A binder for chorismate mutase from Nocardiaceae faces a mixed chemical problem. The site spans helices and a loop where greasy side chains lie close to charged ones, so covering the former risks depriving the latter of water without offering a partner.

Target: MADFQHSTGTDAHGEIAQTHDRNPGDDLEKFRRQLDAIDATLLETVRERLLLCLQIGEWKRTSHVPMMQPSRVHVVQERARQFARQHNLSPEFFSSLYELLIAETCRLEDLVIDGPEANVENVRESVGPRSGLTR

Starting binder, an 81-residue minibinder: SSEEASERYLAKLRAKYMAKDAVRAARRQGHPITEEEIEAAAEEYAEKLLALKPELTEEQRATLREQLLEIFNRAMEEVLR

Computed backbone of the complex, before any changes:
């Protein structure tokens, strides 16, 4: 083993900082860029979750499994509350967040389970393409 | 409280879709849902939601059961409309 410089990838951060000349506008813009990146990941993750719920809905339709599973809804809600408590965040906020997620997944699964084959395709299209950040 | 509002909302959401599940089950068996099937579905809904709250006293469970049956029957009326 002759090369020890090969493993250093720390030079990828060419960010320029003017910490001694900071003004509030530059700092705020940096925070906004960080939030935008986090929001992009959040939106894509929610999209992926919705697509999986469509897949589950189709499985429930063909397997004749009931759509509503109250114990599963409870588990998901309690998990969200517990996560919030562990991180010193609001359990009420995380419960409300998952309430929205549950309501939308129920809406999508309902459309898939009640619909014909063509309706399944329309529901998949309504979840939308990857570019949900446009208009 | 916001927690009580959230629980009430989710109770109604569960009732809506469990009522739809009951109607779907009757359809698969080849008939419109009967009154006996509606009553059985309402009891299943109440029992499953009560099971989520094992800490309740018997008096509290009886009160909640009555509220849940009312919620389910309203949801079934909307589904059948």

Every structure and binding change here comes from computation on predicted interfaces, not from measurement. Each step alters the incumbent, the best design so far. Replacements are always in the binder, whose first helix supplies most contacts.

## Step 1: position 10

Problem: Binder L10, in the first helix, rests against target Q77 and E99. How does the L10Y variant bind compared with the starting design?

Solution: It is predicted to bind more weakly, and is dropped. No reliable pose emerges. The larger ring may be hard to accommodate among these particular neighbours.

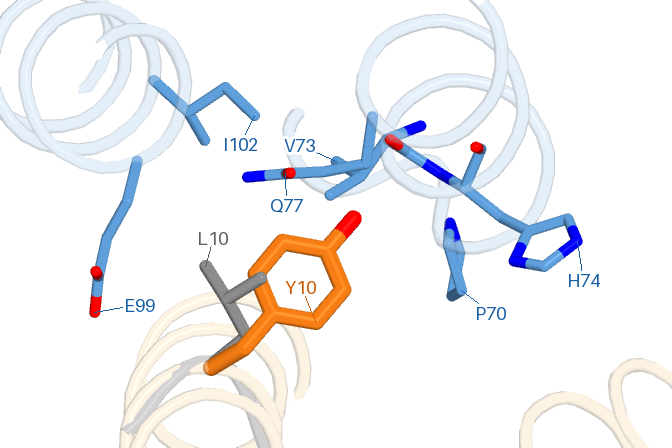
L10Y overlaid on the earlier pose near target V73, Q77, E99 and I102, with the old side chain gray, the new one orange and target residues blue. Here and below, any dashes link polar atoms that lie close in one sampled model; the text counts only contacts that most of the models share.

## Step 2: position 9

Problem: Next door, binder Y9 lies against target E99. Does Y9L send binding up, down or leave it flat?

Solution: Down, by prediction, so Y9 stays. The variant cannot be placed with confidence. A branched leucine may cover the glutamate's carbon chain less well than a flat ring.

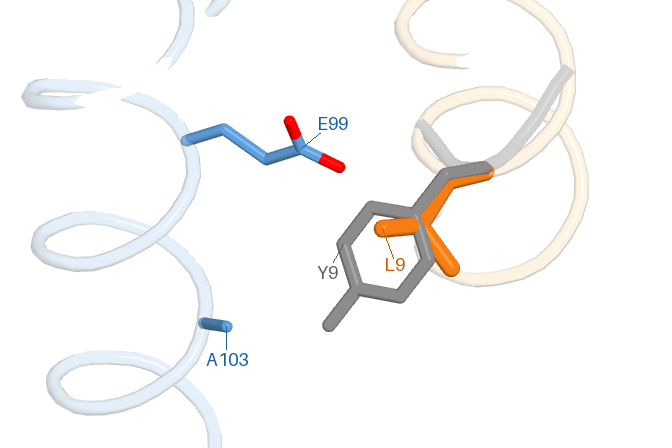
Y9L beside target E99 and A103.

## Step 3: positions 17 and 21

Problem: Midway along the first helix, binder Y17 touches target M67, M68, C106 and D110. Binder D21 meets target P66 and M67 and hydrogen-bonds to the backbone of M67 and M68. How would Y17F+D21I fare?

Solution: Likely far worse than the incumbent, which stands. The pose is uncertain. Isoleucine cannot make the aspartate's hydrogen bonds and phenylalanine lacks a hydroxyl, but their effects cannot be separated.

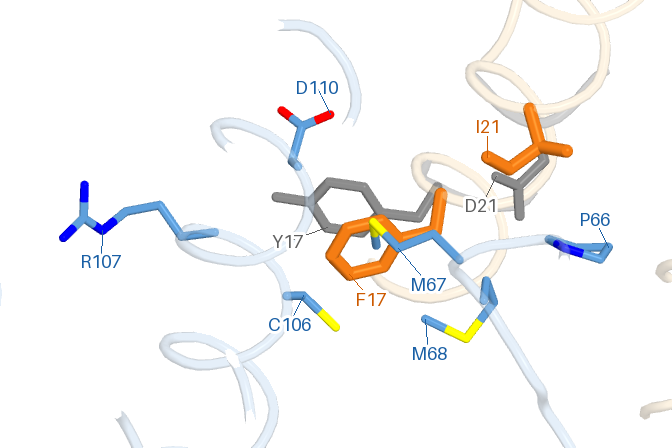
Y17F+D21I overlaid on the earlier pose near target P66, M67, M68, C106 and D110.

## Step 4: positions 6 and 52

Problem: Binder S6 only grazes target S95 and E99, while L52, in the second helix, touches target H74. Does S6T+L52F help or harm binding?

Solution: It helps in the model and becomes the incumbent. T6 leans on target E99 and hydrogen-bonds to it, F52 spreads across target P70, S71 and H74, and binder S2 reaches target E92. Both replacements plausibly fill spare room, though neither can claim the gain alone.

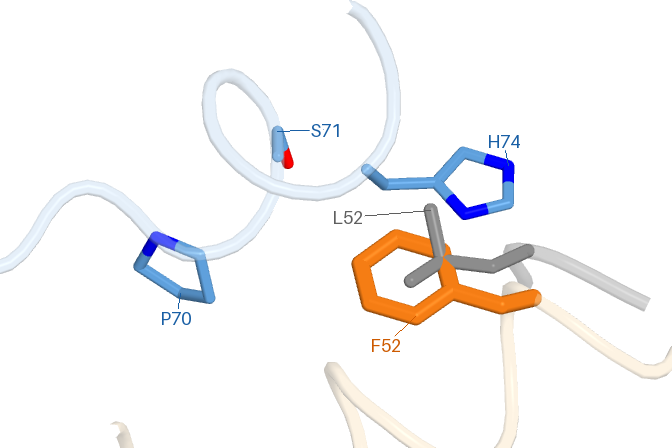
L52F beside target P70, S71 and H74.

## Step 5: position 13

Problem: Binder L13 now sits against target I102 and C106. How does L13E change affinity?

Solution: It is predicted to lower it greatly, and L13 stays. No dependable pose results. Burying a carboxylate against this nonpolar patch probably costs hydration with nothing in return.

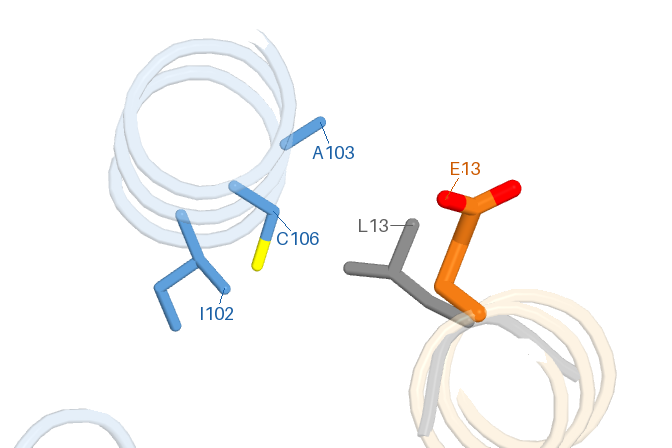
L13E overlaid on the earlier pose near target I102, A103 and C106.

## Step 6: position 9

Problem: In the incumbent, binder Y9 touches target E99 and A103. How does the Y9H variant compare?

Solution: It is predicted to bind more tightly and is carried forward. H9 gives up target A103 but stays against E99 and adds a hydrogen bond to it. A flat ring seems to suit this spot, with the polar contact a possible bonus.

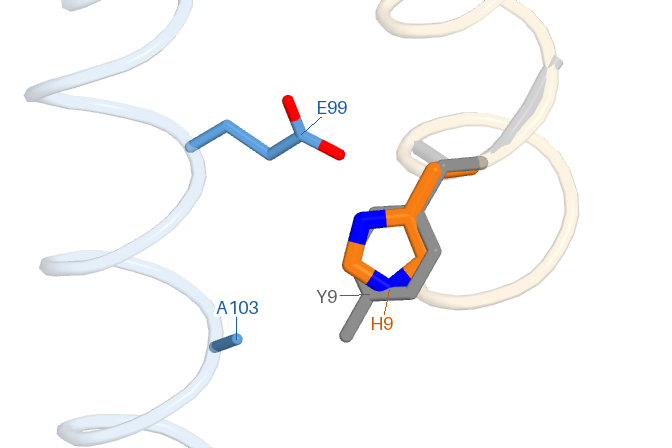
Y9H beside target E99 and A103.

## Step 7: position 10

Problem: Binder L10 still touches target Q77 and E99. With T6, H9 and F52 present, is binding up, down or flat with L10Y?

Solution: Sharply down in the prediction, so L10 stays. The pose shifts, with Y10 touching target E99 and hydrogen-bonding to S96. Binder R14 gains a salt bridge to target E99, but T6 and H9 lose their hydrogen bonds to it. In this setting, the ring appears to fit only by displacing useful contacts.

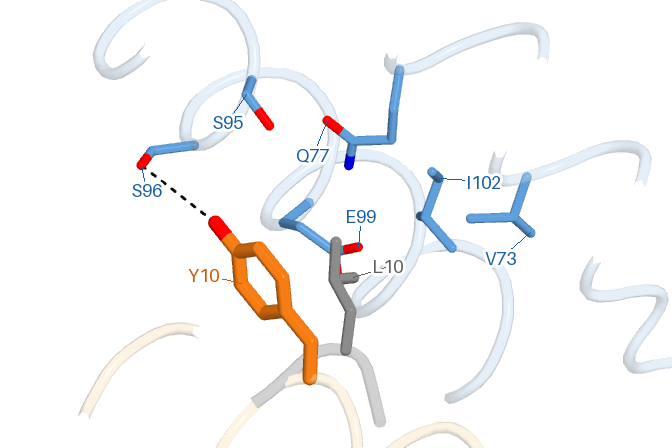
L10Y near target Q77, S96 and E99.

## Step 8: positions 18 and 28

Problem: Binder M18 covers target M68 and P70, and R28, farther along the same helix, touches target H64. How would M18A+R28K fare?

Solution: Likely much worse, and it is discarded. The model finds no convincing pose. Alanine removes nonpolar surface, while lysine keeps the charge but loses arginine's flat end. Either could matter.

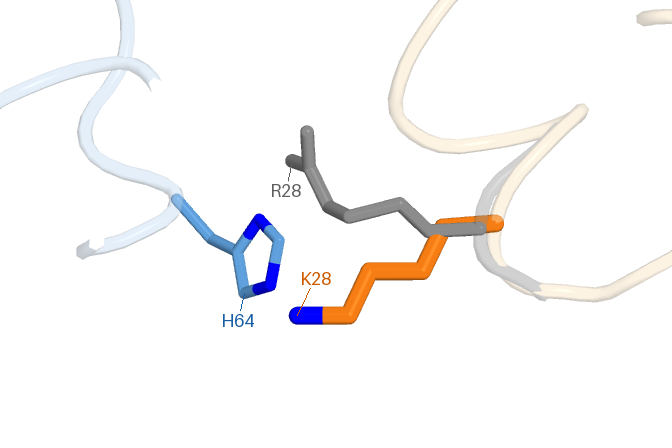
R28K overlaid on the earlier pose beside target H64.

## Step 9: position 18

Problem: Binder M18 remains against target M68 and P70. Does M18G alone help or harm?

Solution: It harms predicted binding, so M18 stays. G18 scarcely reaches target M68, and binder L13, R14 and F52 lose touch with target I102, P70 and S71, respectively. Methionine's bulk probably helps seat the binder, and glycine may also loosen the helix.

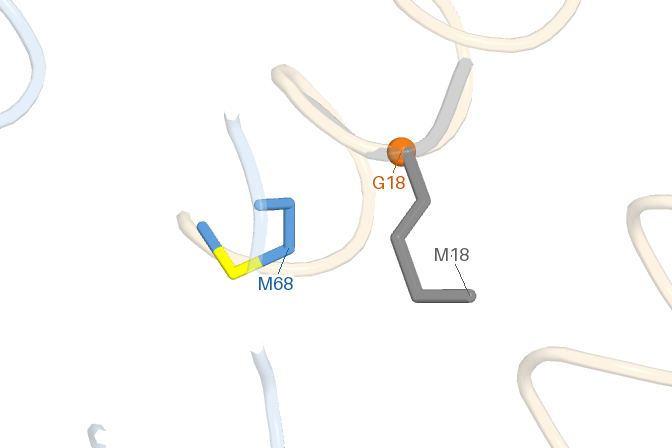
M18G beside target M68, with the old binder overlaid on the new pose.

## Step 10: positions 3 and 21

Problem: Binder E3 makes a backbone hydrogen bond with target E92. Binder D21 touches target P66 and M67 and bonds to the backbone of M67 and M68. What does E3D+D21V do to affinity?

Solution: It is expected to lower it greatly, and the incumbent stands. No trustworthy pose appears. As in step 3, a nonpolar residue cannot supply D21's hydrogen bonds. That is a plausible shared cause, although E3D may contribute.

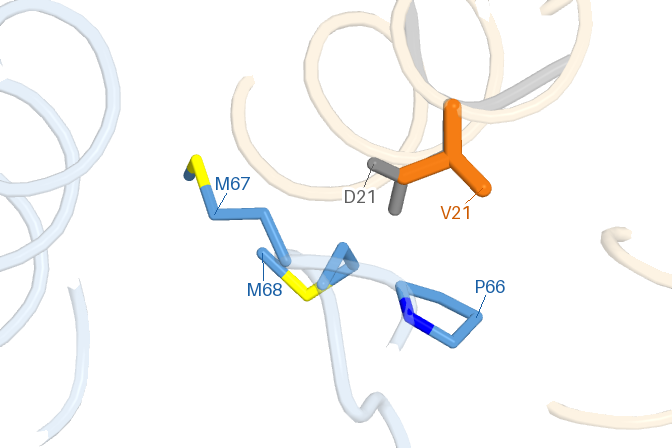
D21V overlaid on the earlier pose near target P66, M67 and M68.

## Step 11: position 14

Problem: Binder R14 touches target M68, P70 and V73 and hydrogen-bonds to the P70 backbone. How does the R14N variant bind by comparison?

Solution: More tightly, the model predicts, making it the incumbent. N14 keeps only target M68 and P70, while binder L49 newly reaches P70. A short, neutral side chain may let the binder settle against this largely nonpolar patch, outweighing the lost hydrogen bond.

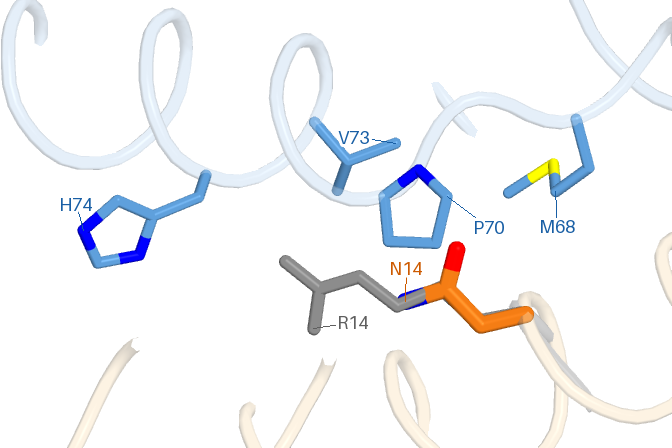
R14N near target M68, P70, V73 and H74.

## Step 12: positions 9 and 52

Problem: Binder H9 touches and hydrogen-bonds to target E99, and F52 covers target P70, S71 and H74. Is binding up, down or flat with H9F+F52L?

Solution: About flat in the prediction, so neither is kept. F9 touches target E99 and A103 without the hydrogen bond, and L52 loses target P70. Binder E3 leaves the like-charged target E92 and forms a salt bridge with target R81, while binder L13 loses target I102. Gains and losses may cancel.

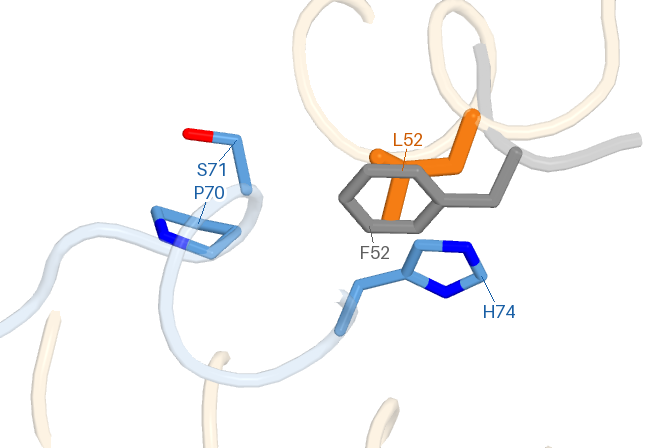
F52L beside target P70, S71 and H74.

## Step 13: position 13

Problem: Binder L13 nestles against target I102, A103 and C106. How would the binder fare carrying L13F?

Solution: Likely far worse, so leucine stays. F13 keeps those contacts and adds target M68, but binder T6 loses its hold on target E99, hydrogen bond included. The ring may be too bulky, disturbing the helix's fit elsewhere.

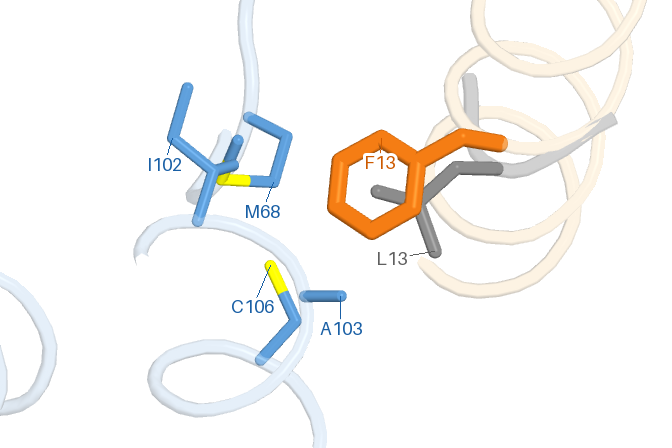
L13F among target M68, I102, A103 and C106.

## Step 14: position 14

Problem: Binder N14 lies against target M68 and P70. Does N14D help or harm?

Solution: It harms predicted binding badly, and N14 stays. The pose becomes unreliable. Aspartate nearly matches asparagine in shape, so its charge is the likely trouble, consistent with neutral asparagine also outperforming arginine.

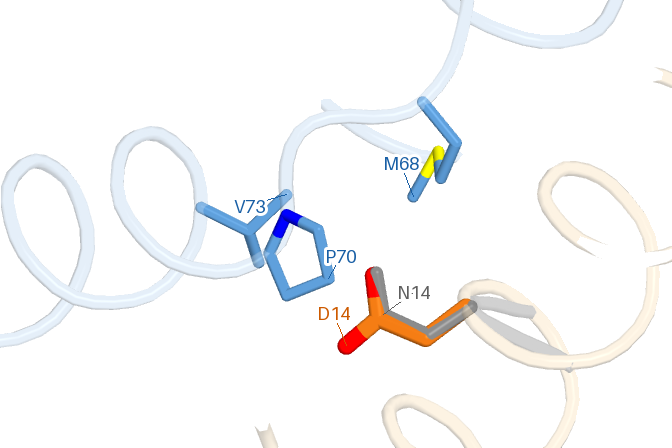
N14D overlaid on the earlier pose near target M68, P70 and V73.

## Step 15: positions 9 and 10

Problem: Binder H9 hydrogen-bonds to target E99, and L10 touches target Q77 and E99. How does H9F+L10Y change affinity?

Solution: It is predicted to raise it, and the pair joins the incumbent. F9 rests against target E99, while Y10 spans target V73, Q77, E99 and I102. Binder L13 loses target I102, and T6 lies less closely against E99. Tyrosine lost twice before, so its fit seems to depend on its neighbours, perhaps F9 or the shorter N14. Neither replacement is tested alone in this background.

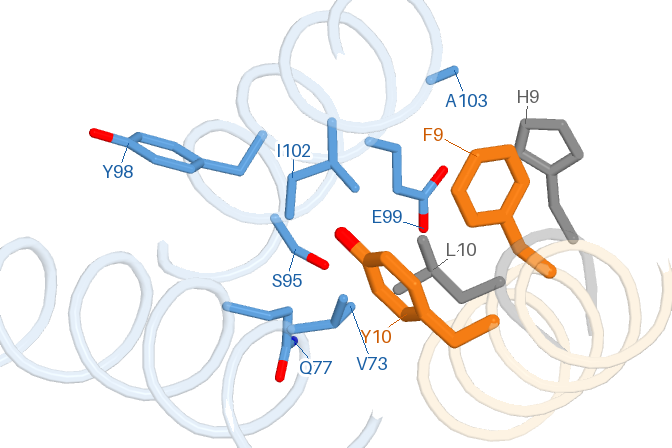
H9F+L10Y near target V73, Q77, E99 and I102.

## Step 16: position 24

Problem: Binder R24 forms salt bridges with target D110 and D114 and touches I113. How does the R24M variant bind relative to the incumbent?

Solution: Far more weakly, by prediction, so R24 stays. No pose is well supported. Methionine offers a long nonpolar chain but no charge, which probably leaves both aspartates short of a partner.

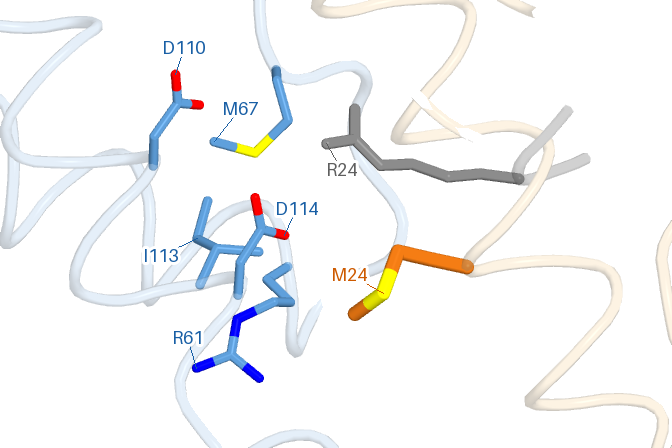
R24M near target D110, I113 and D114.

## Step 17: position 28

Problem: Binder R28 rests against target H64 and hydrogen-bonds to it. Is binding up, down or flat with R28E?

Solution: Steeply down in the model, and R28 stays. The variant has no credible placement. Shorter, oppositely charged glutamate probably cannot reproduce arginine's contact with the histidine.

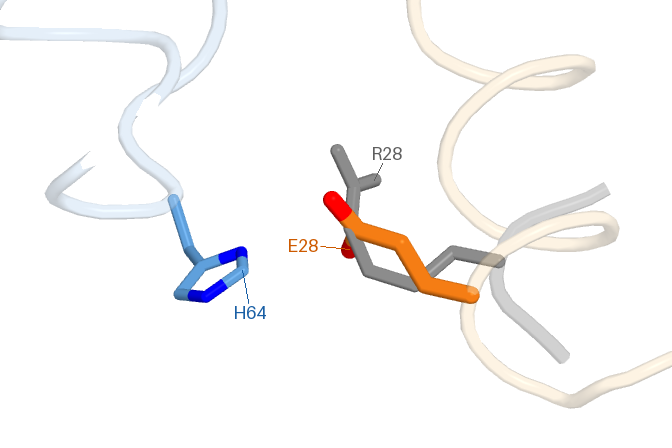
R28E beside target H64.

## What the target wants

The best design comes from step 15 and carries S6T+Y9F+L10Y+R14N+L52F relative to the start. It is predicted to bind far better, with a confidently modelled interface.

Final binder: SSEEATERFYAKLNAKYMAKDAVRAARRQGHPITEEEIEAAAEEYAEKLLAFKPELTEEQRATLREQLLEIFNRAMEEVLR

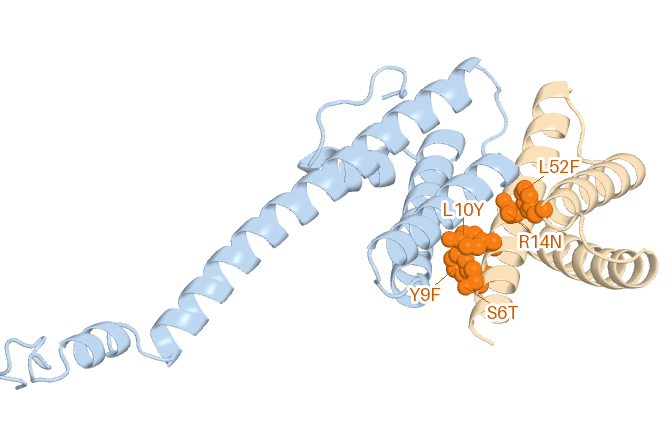
The final complex, with the target pale blue, the binder pale orange and side chains that differ from the start as orange spheres.

The predictions favor a closely fitted, mostly nonpolar centre on the binder's first helix: medium-sized leucine at 13 against target C106, short neutral asparagine at 14 by target P70, and methionine at 18 over target M68 and P70. Binder Y17 spans target M67, M68, C106 and D110, though it is never changed alone.

Polar anchors flank this centre. Binder T6 hydrogen-bonds to target S95 and E99, and D21 to the target loop's backbone. Positive K20 and R24 meet the target's aspartates, and R28 meets target H64. Position 9 prefers a ring beside target E99, while tyrosine at 10 is favored only in the company of F9 and N14. From the second helix, K48, L49 and F52 gather around target P70.

The predictions argue against charge at 13 or 14, extra bulk at 13, trimming 18, and removing the positive charge at 24 or reversing it at 28. Nonpolar replacements at 21 also look unfavorable, although both come paired with another change.